# Nanobody substitutions against a bacterial helix-turn-helix domain-containing protein

Target, a bacterial helix-turn-helix domain-containing protein: MNMKISQDMKRKFALVNALSKTEKPSLQDLHKATNIPESTIKRQLAALRDEFGMNILFVRESTGERGATGYYMLTDWGILDRSSFLNRYGKL

Starting nanobody, numbered sequentially along the chain: QLQLVESGGGLVQAGGSMRLSCAASGSISNYAMGWHRQAPGKQRELVAVIHRDATSYDDSVKGRFTISRDNTKNTVYLQMNSLKVEDTAVYYCARRGNYDGDYTYWGQGTQVTVSS

Folding the sequences together gives this model.
Amino acid sequence: MNMKISQDMKRKFALVNALSKTEKPSLQDLHKATNIPESTIKRQLAALRDEFGMNILFVRESTGERGATGYYMLTDWGILDRSSFLNRYGKL
Amino acid sequence: QLQLVESGGGLVQAGGSMRLSCAASGSISNYAMGWHRQAPGKQRELVAVIHRDATSYDDSVKGRFTISRDNTKNTVYLQMNSLKVEDTAVYYCARRGNYDGDYTYWGQGTQVTVSS
Repeated sequence: MNMKISQDMKRKFALVNALSKTEKPSLQDLHKATNIPESTIKRQLAALRDEFGMNILFVRESTGERGATGYYMLTDWGILDRSSFLNRYGKL
Repeated sequence: QLQLVESGGGLVQAGGSMRLSCAASGSISNYAMGWHRQAPGKQRELVAVIHRDATSYDDSVKGRFTISRDNTKNTVYLQMNSLKVEDTAVYYCARRGNYDGDYTYWGQGTQVTVSS
């Protein structure tokens, strides 16, 4: 079935694609991959966690206890099936 | 209080293999677990992280190192193949916080020395 999806859902799915396909994506990398503003990306990541049960870690690459740049890591697809999602939406 | 104890380090020739183990005194099943290393005179760096079945590696070890876990034994492993002299370091196991601001628990470290 080919479901019509809202613009908001297209943004969410573009982020899921970027998280699954971009190696060690920083916030800026996610912005570049999706053209979604960084503040909107943070809200959409929170929504993916809340609405889809996804687990999206922020992994610090710092060499010590102090903060440095990091990347996002999708570790649990929640209610989404990875292979089915990528087959249908993987080119968004 | 969670305790993490690393083992399996030692002296190995370049090109060799070694497997590190990290035994946790409590459950690790819902936490991101990591291996870090610190070479003399350098800052501690992330080597590998695992959460559930997702993994990520530092570029310097990708293809040579494999992180894995056995939740029933509360143990994390680091399989190190094709070892190089520059892999010489103290290796630390960590139970990482999932989000910014979460506490990280560290092991005592195990020395890995790679000779040419």

Every structure and outcome here was computed, with nothing measured in an assay.

## S56Y

S56Y in CDR2 was predicted to be harmful. Serine had hydrogen-bonded to target Y71 and nestled against Y71 and M73. With tyrosine, the nanobody could not be placed reliably, suggesting that the ring was too large for this spot.

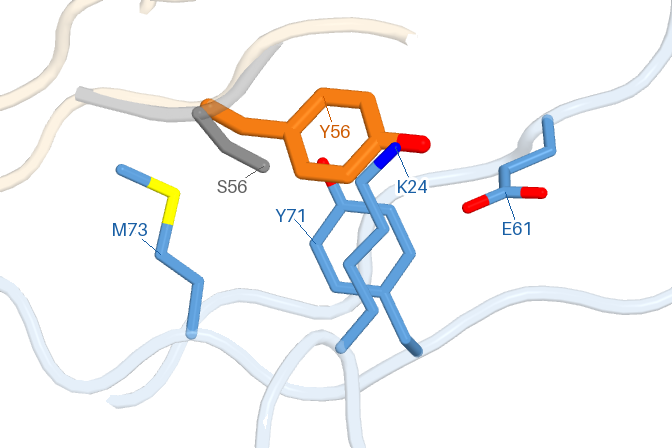
S56Y laid onto the earlier pose, with the old side chain gray, the new one orange and target K24, E61, Y71 and M73 blue. Only one of the repeated predictions is pictured each time, with dashes for its possible hydrogen bonds; the description keeps to bonds found in a majority of the models.

## R96D

R96D in CDR3 scored about level with the starting design and was not kept. Arginine had grazed target V59 and R60, whereas aspartate found no lasting partner. Binder L46 gained packing and a backbone hydrogen bond with target E61, without a net benefit.

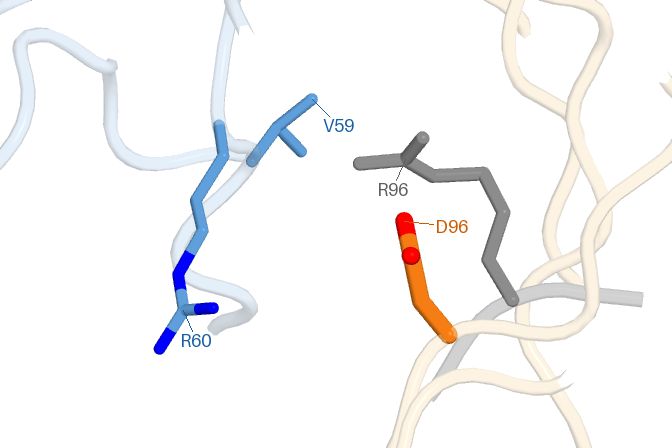
R96D with target V59 and R60.

## D100L

D100L in CDR3 came out behind in the prediction, leaving no dependable binding pose. The aspartate had made no stable target contact, so the contacts did not explain this result.

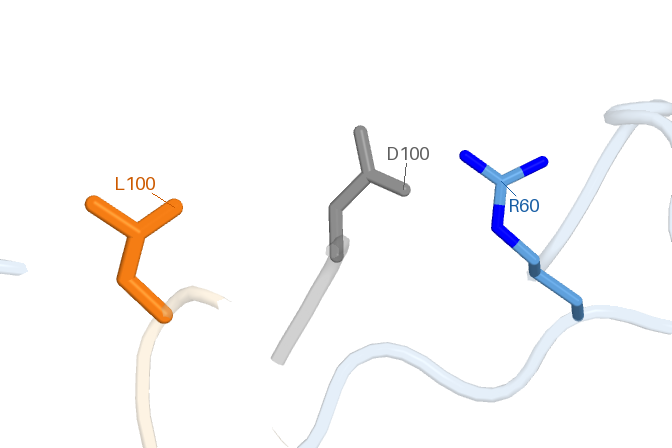
D100L laid onto the earlier pose, with target R60.

## R96Q

Predicted affinity rose with R96Q, which became the running best. Glutamine only brushed target V59 and R60, as arginine had, but backbone hydrogen bonds formed from binder L46 to target E61 and from binder N98 to target F58. CDR2 gave up some packing.

Removing a positive charge near target R60 may have helped, though aspartate had done that too. The bond to F58, which R96D had not gained, suggested that glutamine let CDR3 settle better.

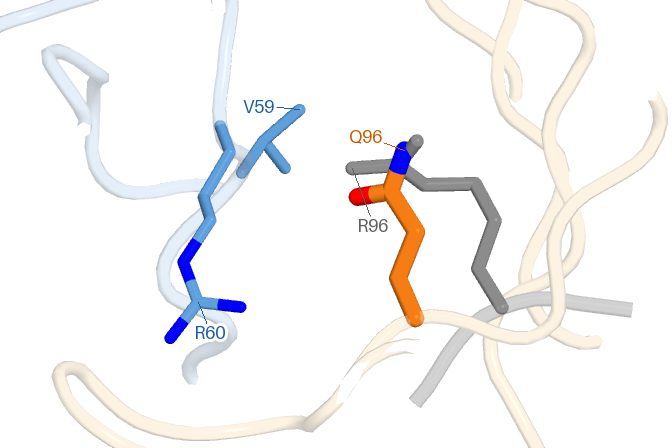
R96Q with target V59 and R60.

## Q96P

Q96P scored below the running best. The light contact with target V59 and R60 disappeared, and new packing by binder A32 and L46 did not compensate. Proline restricts the backbone and lacks an amide hydrogen, either of which could have disturbed the base of CDR3.

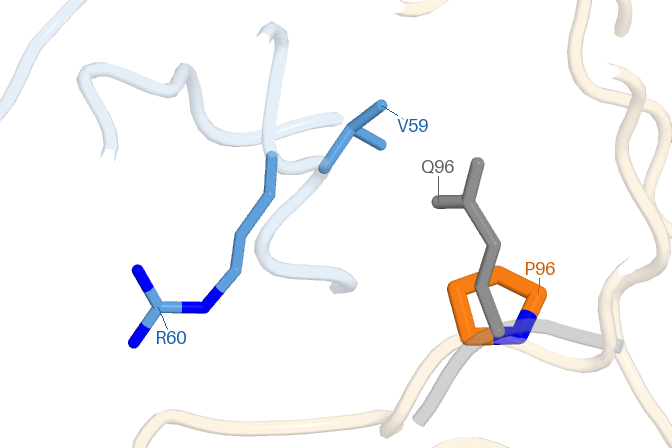
Q96P with target V59 and R60.

## Y99R

Y99R in CDR3 was expected to reduce affinity. Tyrosine had rested against target R49, which the like-charged arginine hardly reached. Binder D100 left target F58 for a salt bridge with R49, while binder N98 lost its packing on target L57 and its backbone bond to F58. Those losses apparently outweighed the new ion pair.

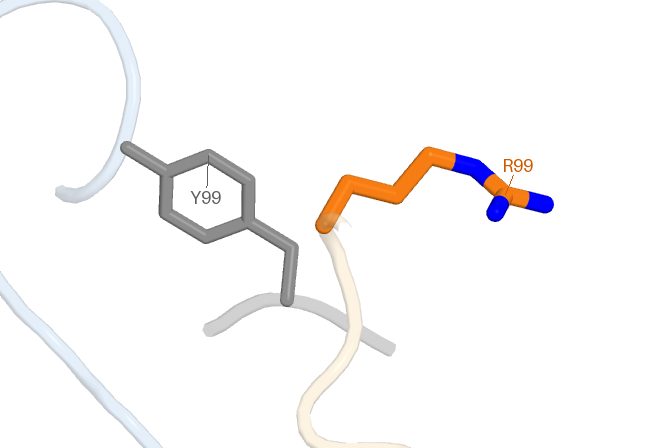
Y99R, with the old binder laid onto the new pose and no target residue near enough to draw.

## D102Q

D102Q in CDR3 was predicted to be harmless but offered no gain, so aspartate stayed. A backbone hydrogen bond to target R60 gave way to a glancing contact. Binder D100 picked up a backbone bond to R60 while losing its packing on target F58, which may have evened things out.

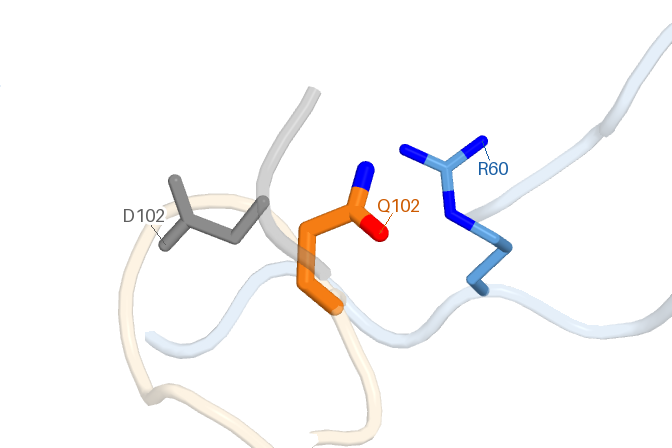
D102Q with target R60.

## G97P

Predicted affinity fell with G97P in CDR3. Glycine had only skimmed target F58, yet the proline candidate had no reliable pose. The loop probably needed a backbone shape or a close approach that glycine allows and proline prevents.

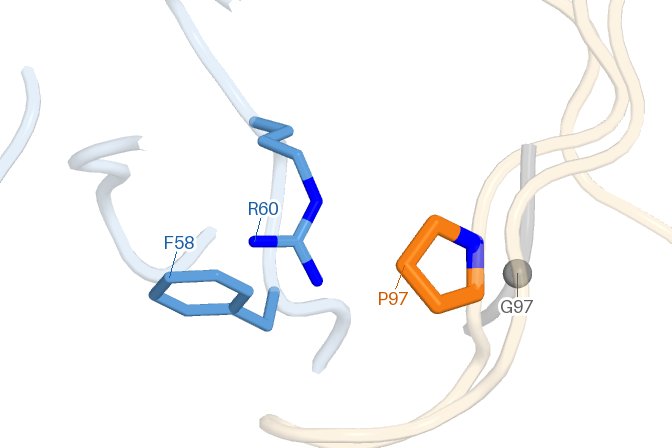
G97P with target F58 and R60.

## D100W

D100W came out behind the running best in the prediction. Aspartate had lain against target F58, whereas tryptophan leaned on target R49. Despite extra packing from CDR1 and CDR2, binder N98 lost its hold on target L57 and F58, suggesting that the bulky ring pulled CDR3 away from that strand.

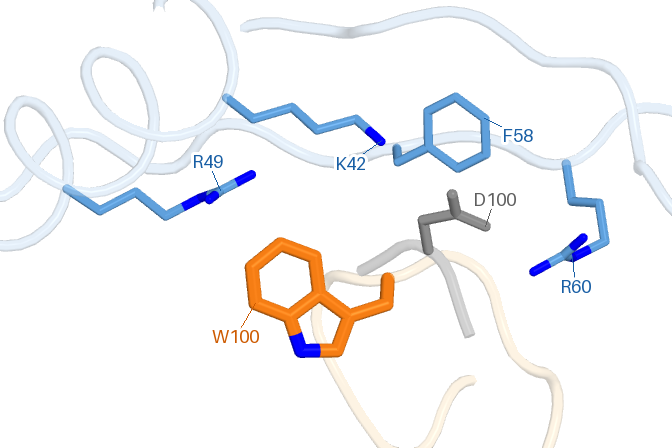
D100W with target K42, R49, F58 and R60.

## V49I

V49I in CDR2 was predicted to be harmful. Both side chains packed against target V59, and binder A32 even gained contact with target L57. The contacts gave no clear reason why one extra carbon was unwelcome.

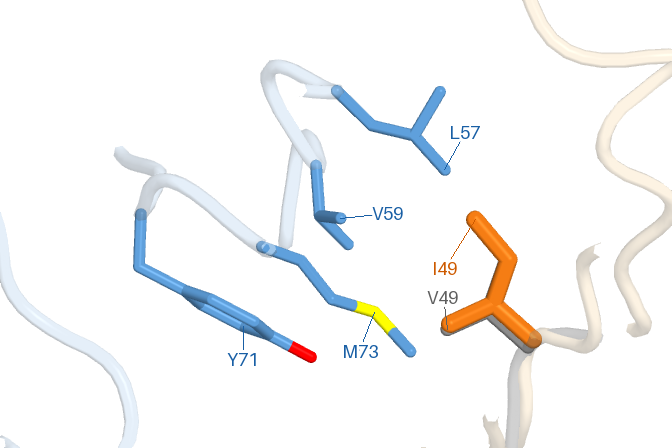
V49I with target L57, V59, Y71 and M73.

## Y99T

The Y99T candidate scored below the running best. Threonine did not maintain tyrosine's contact with target R49. Some packing appeared elsewhere, but binder H51 and N98 came off target L57, and the N98 backbone bond to target F58 broke. Together with Y99R, this suggested that the aromatic ring helped hold the neighboring loop residues in place.

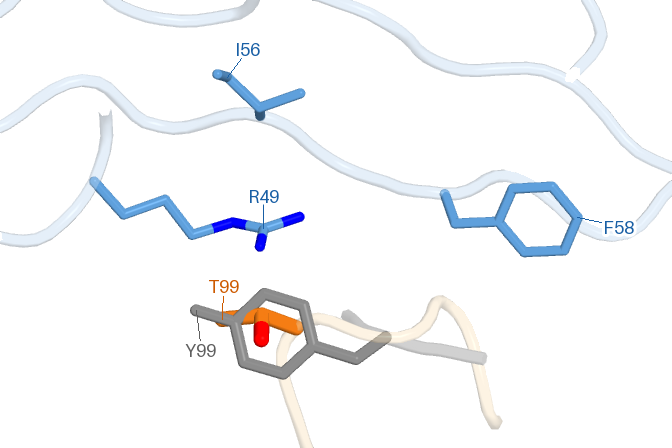
Y99T with target R49, I56 and F58.

## A54F

A54F in CDR2 left predicted affinity about unchanged and was not carried forward. Phenylalanine sat against target T75 just as alanine had, finding no additional partner. Binder Q96 gained packing on target V59, while binder S56 lost contact with target M73 and binder D59 lost its salt bridge to target K24.

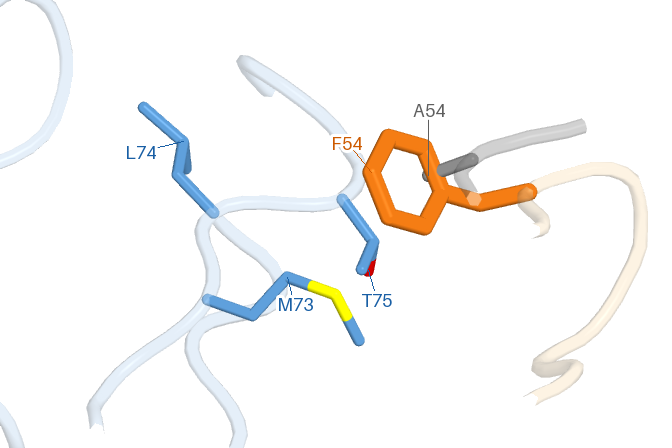
A54F with target M73, L74 and T75.

## D100E

D100E was expected to enhance affinity and joined R96Q in the running best. Glutamate kept the contact with target F58 and added packing and a hydrogen bond with target Y72. Binder H36 also bonded to the backbone of target R60, and binder G97 and Y99 gained backbone hydrogen bonds to the same residue.

The extra methylene probably gave the carboxylate enough reach to find Y72. Neither leucine nor tryptophan had offered a comparable hydrogen-bond acceptor.

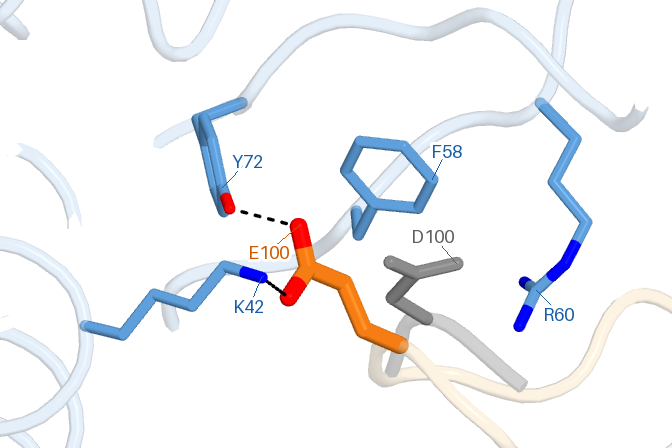
D100E with target K42, F58, R60 and Y72.

## Q96E

With Q96E, predicted affinity fell. In the running best, glutamine packed against target R60 and hydrogen-bonded to its backbone. Glutamate merely grazed target F58, the pose shifted, and binder L46 lost its pairing with target E61.

The two side chains are similar in size, but only glutamine's can normally donate a hydrogen bond to a backbone carbonyl. Exchanging that donor for a charge was a plausible cause.

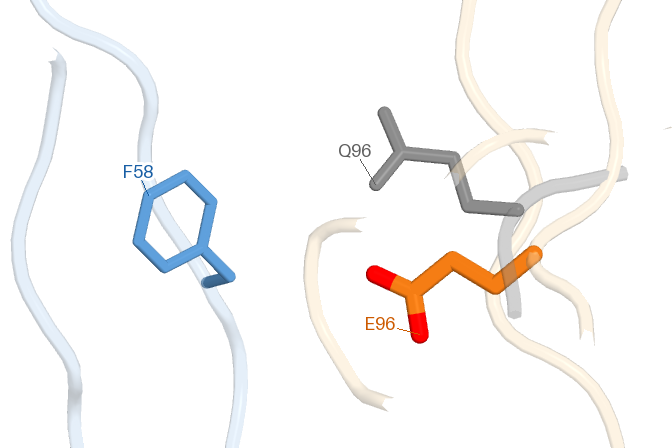
Q96E with target F58, the old binder laid onto the new pose.

## T104D

T104D in CDR3 was predicted to be harmless, and the running best stayed as it was. Threonine had scarcely met target R60, and aspartate formed no steady contact despite its opposite charge. Contacts elsewhere were traded with no apparent net effect.

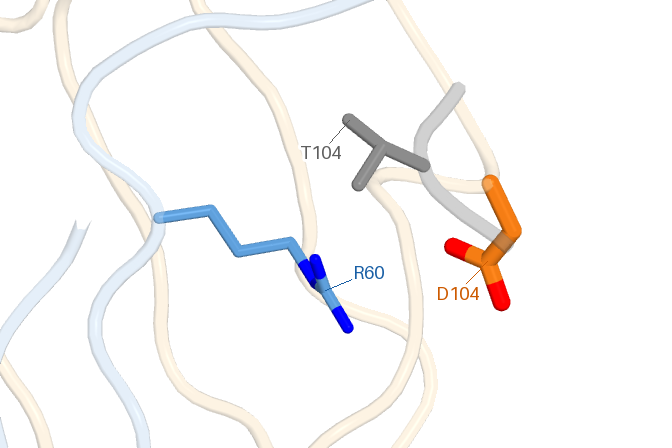
T104D with target R60.

## A32I

A32I in CDR1 came out far ahead in the prediction and was kept. Alanine had only just reached target L57, whereas isoleucine packed against both L57 and V59. Alternate residues of a strand point the same way, so these two offered a shared hydrophobic surface. The larger branched side chain likely covered what alanine had left open, and it cost no contacts elsewhere.

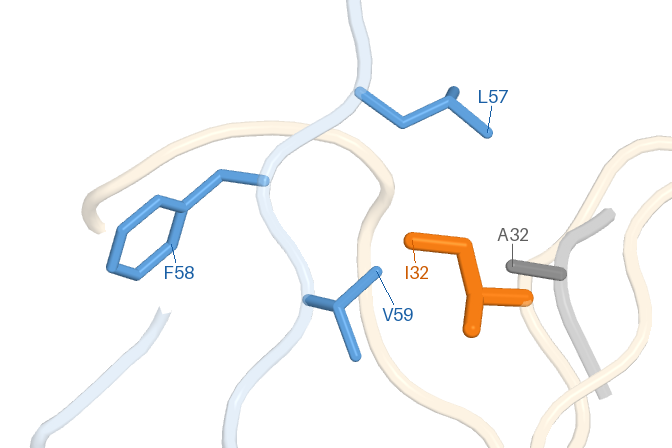
A32I with target L57, F58 and V59.

## A32I/R96Q/D100E

The best design overall carried A32I/R96Q/D100E. It scored far above the starting nanobody, and its interface was predicted with confidence.

Final sequence: QLQLVESGGGLVQAGGSMRLSCAASGSISNYIMGWHRQAPGKQRELVAVIHRDATSYDDSVKGRFTISRDNTKNTVYLQMNSLKVEDTAVYYCARQGNYEGDYTYWGQGTQVTVSS

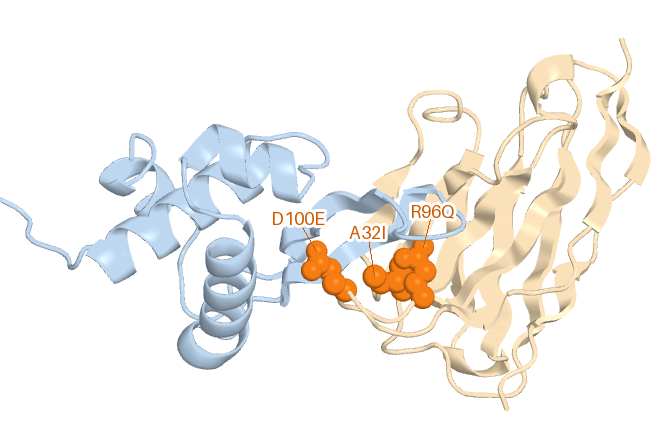
The final complex, with the target pale blue, the binder pale orange and the substituted side chains as orange spheres.

## What this target wants from a binder

The predictions favored a binder that covered the target strand from L57 to E61 with both hydrophobic packing and backbone hydrogen bonds. Isoleucine at binder position 32, against target L57 and V59, gave the largest gain, alongside existing packing from binder V49 and H51. Binder N98 and L46 paired backbone to backbone with target F58 and E61, respectively.

In CDR3, the preferred residues were a neutral amide at 96 for the backbone of target R60, glycine at 97, and tyrosine at 99 against target R49. Position 100 did best with glutamate, which reached target F58 and Y72 and, in the final design, formed a salt bridge with target K42. In CDR2, the small polar serine at 56 suited target Y71 and M73.

The predictions argued against proline at binder positions 96 and 97, glutamate at 96, arginine or threonine at 99, leucine or tryptophan at 100, and the larger side chains tried at 49 and 56. Positions 54, 102 and 104 each tolerated the one substitution tested, without benefit. Added size was favored where it reached a new partner while leaving the backbone pairing intact.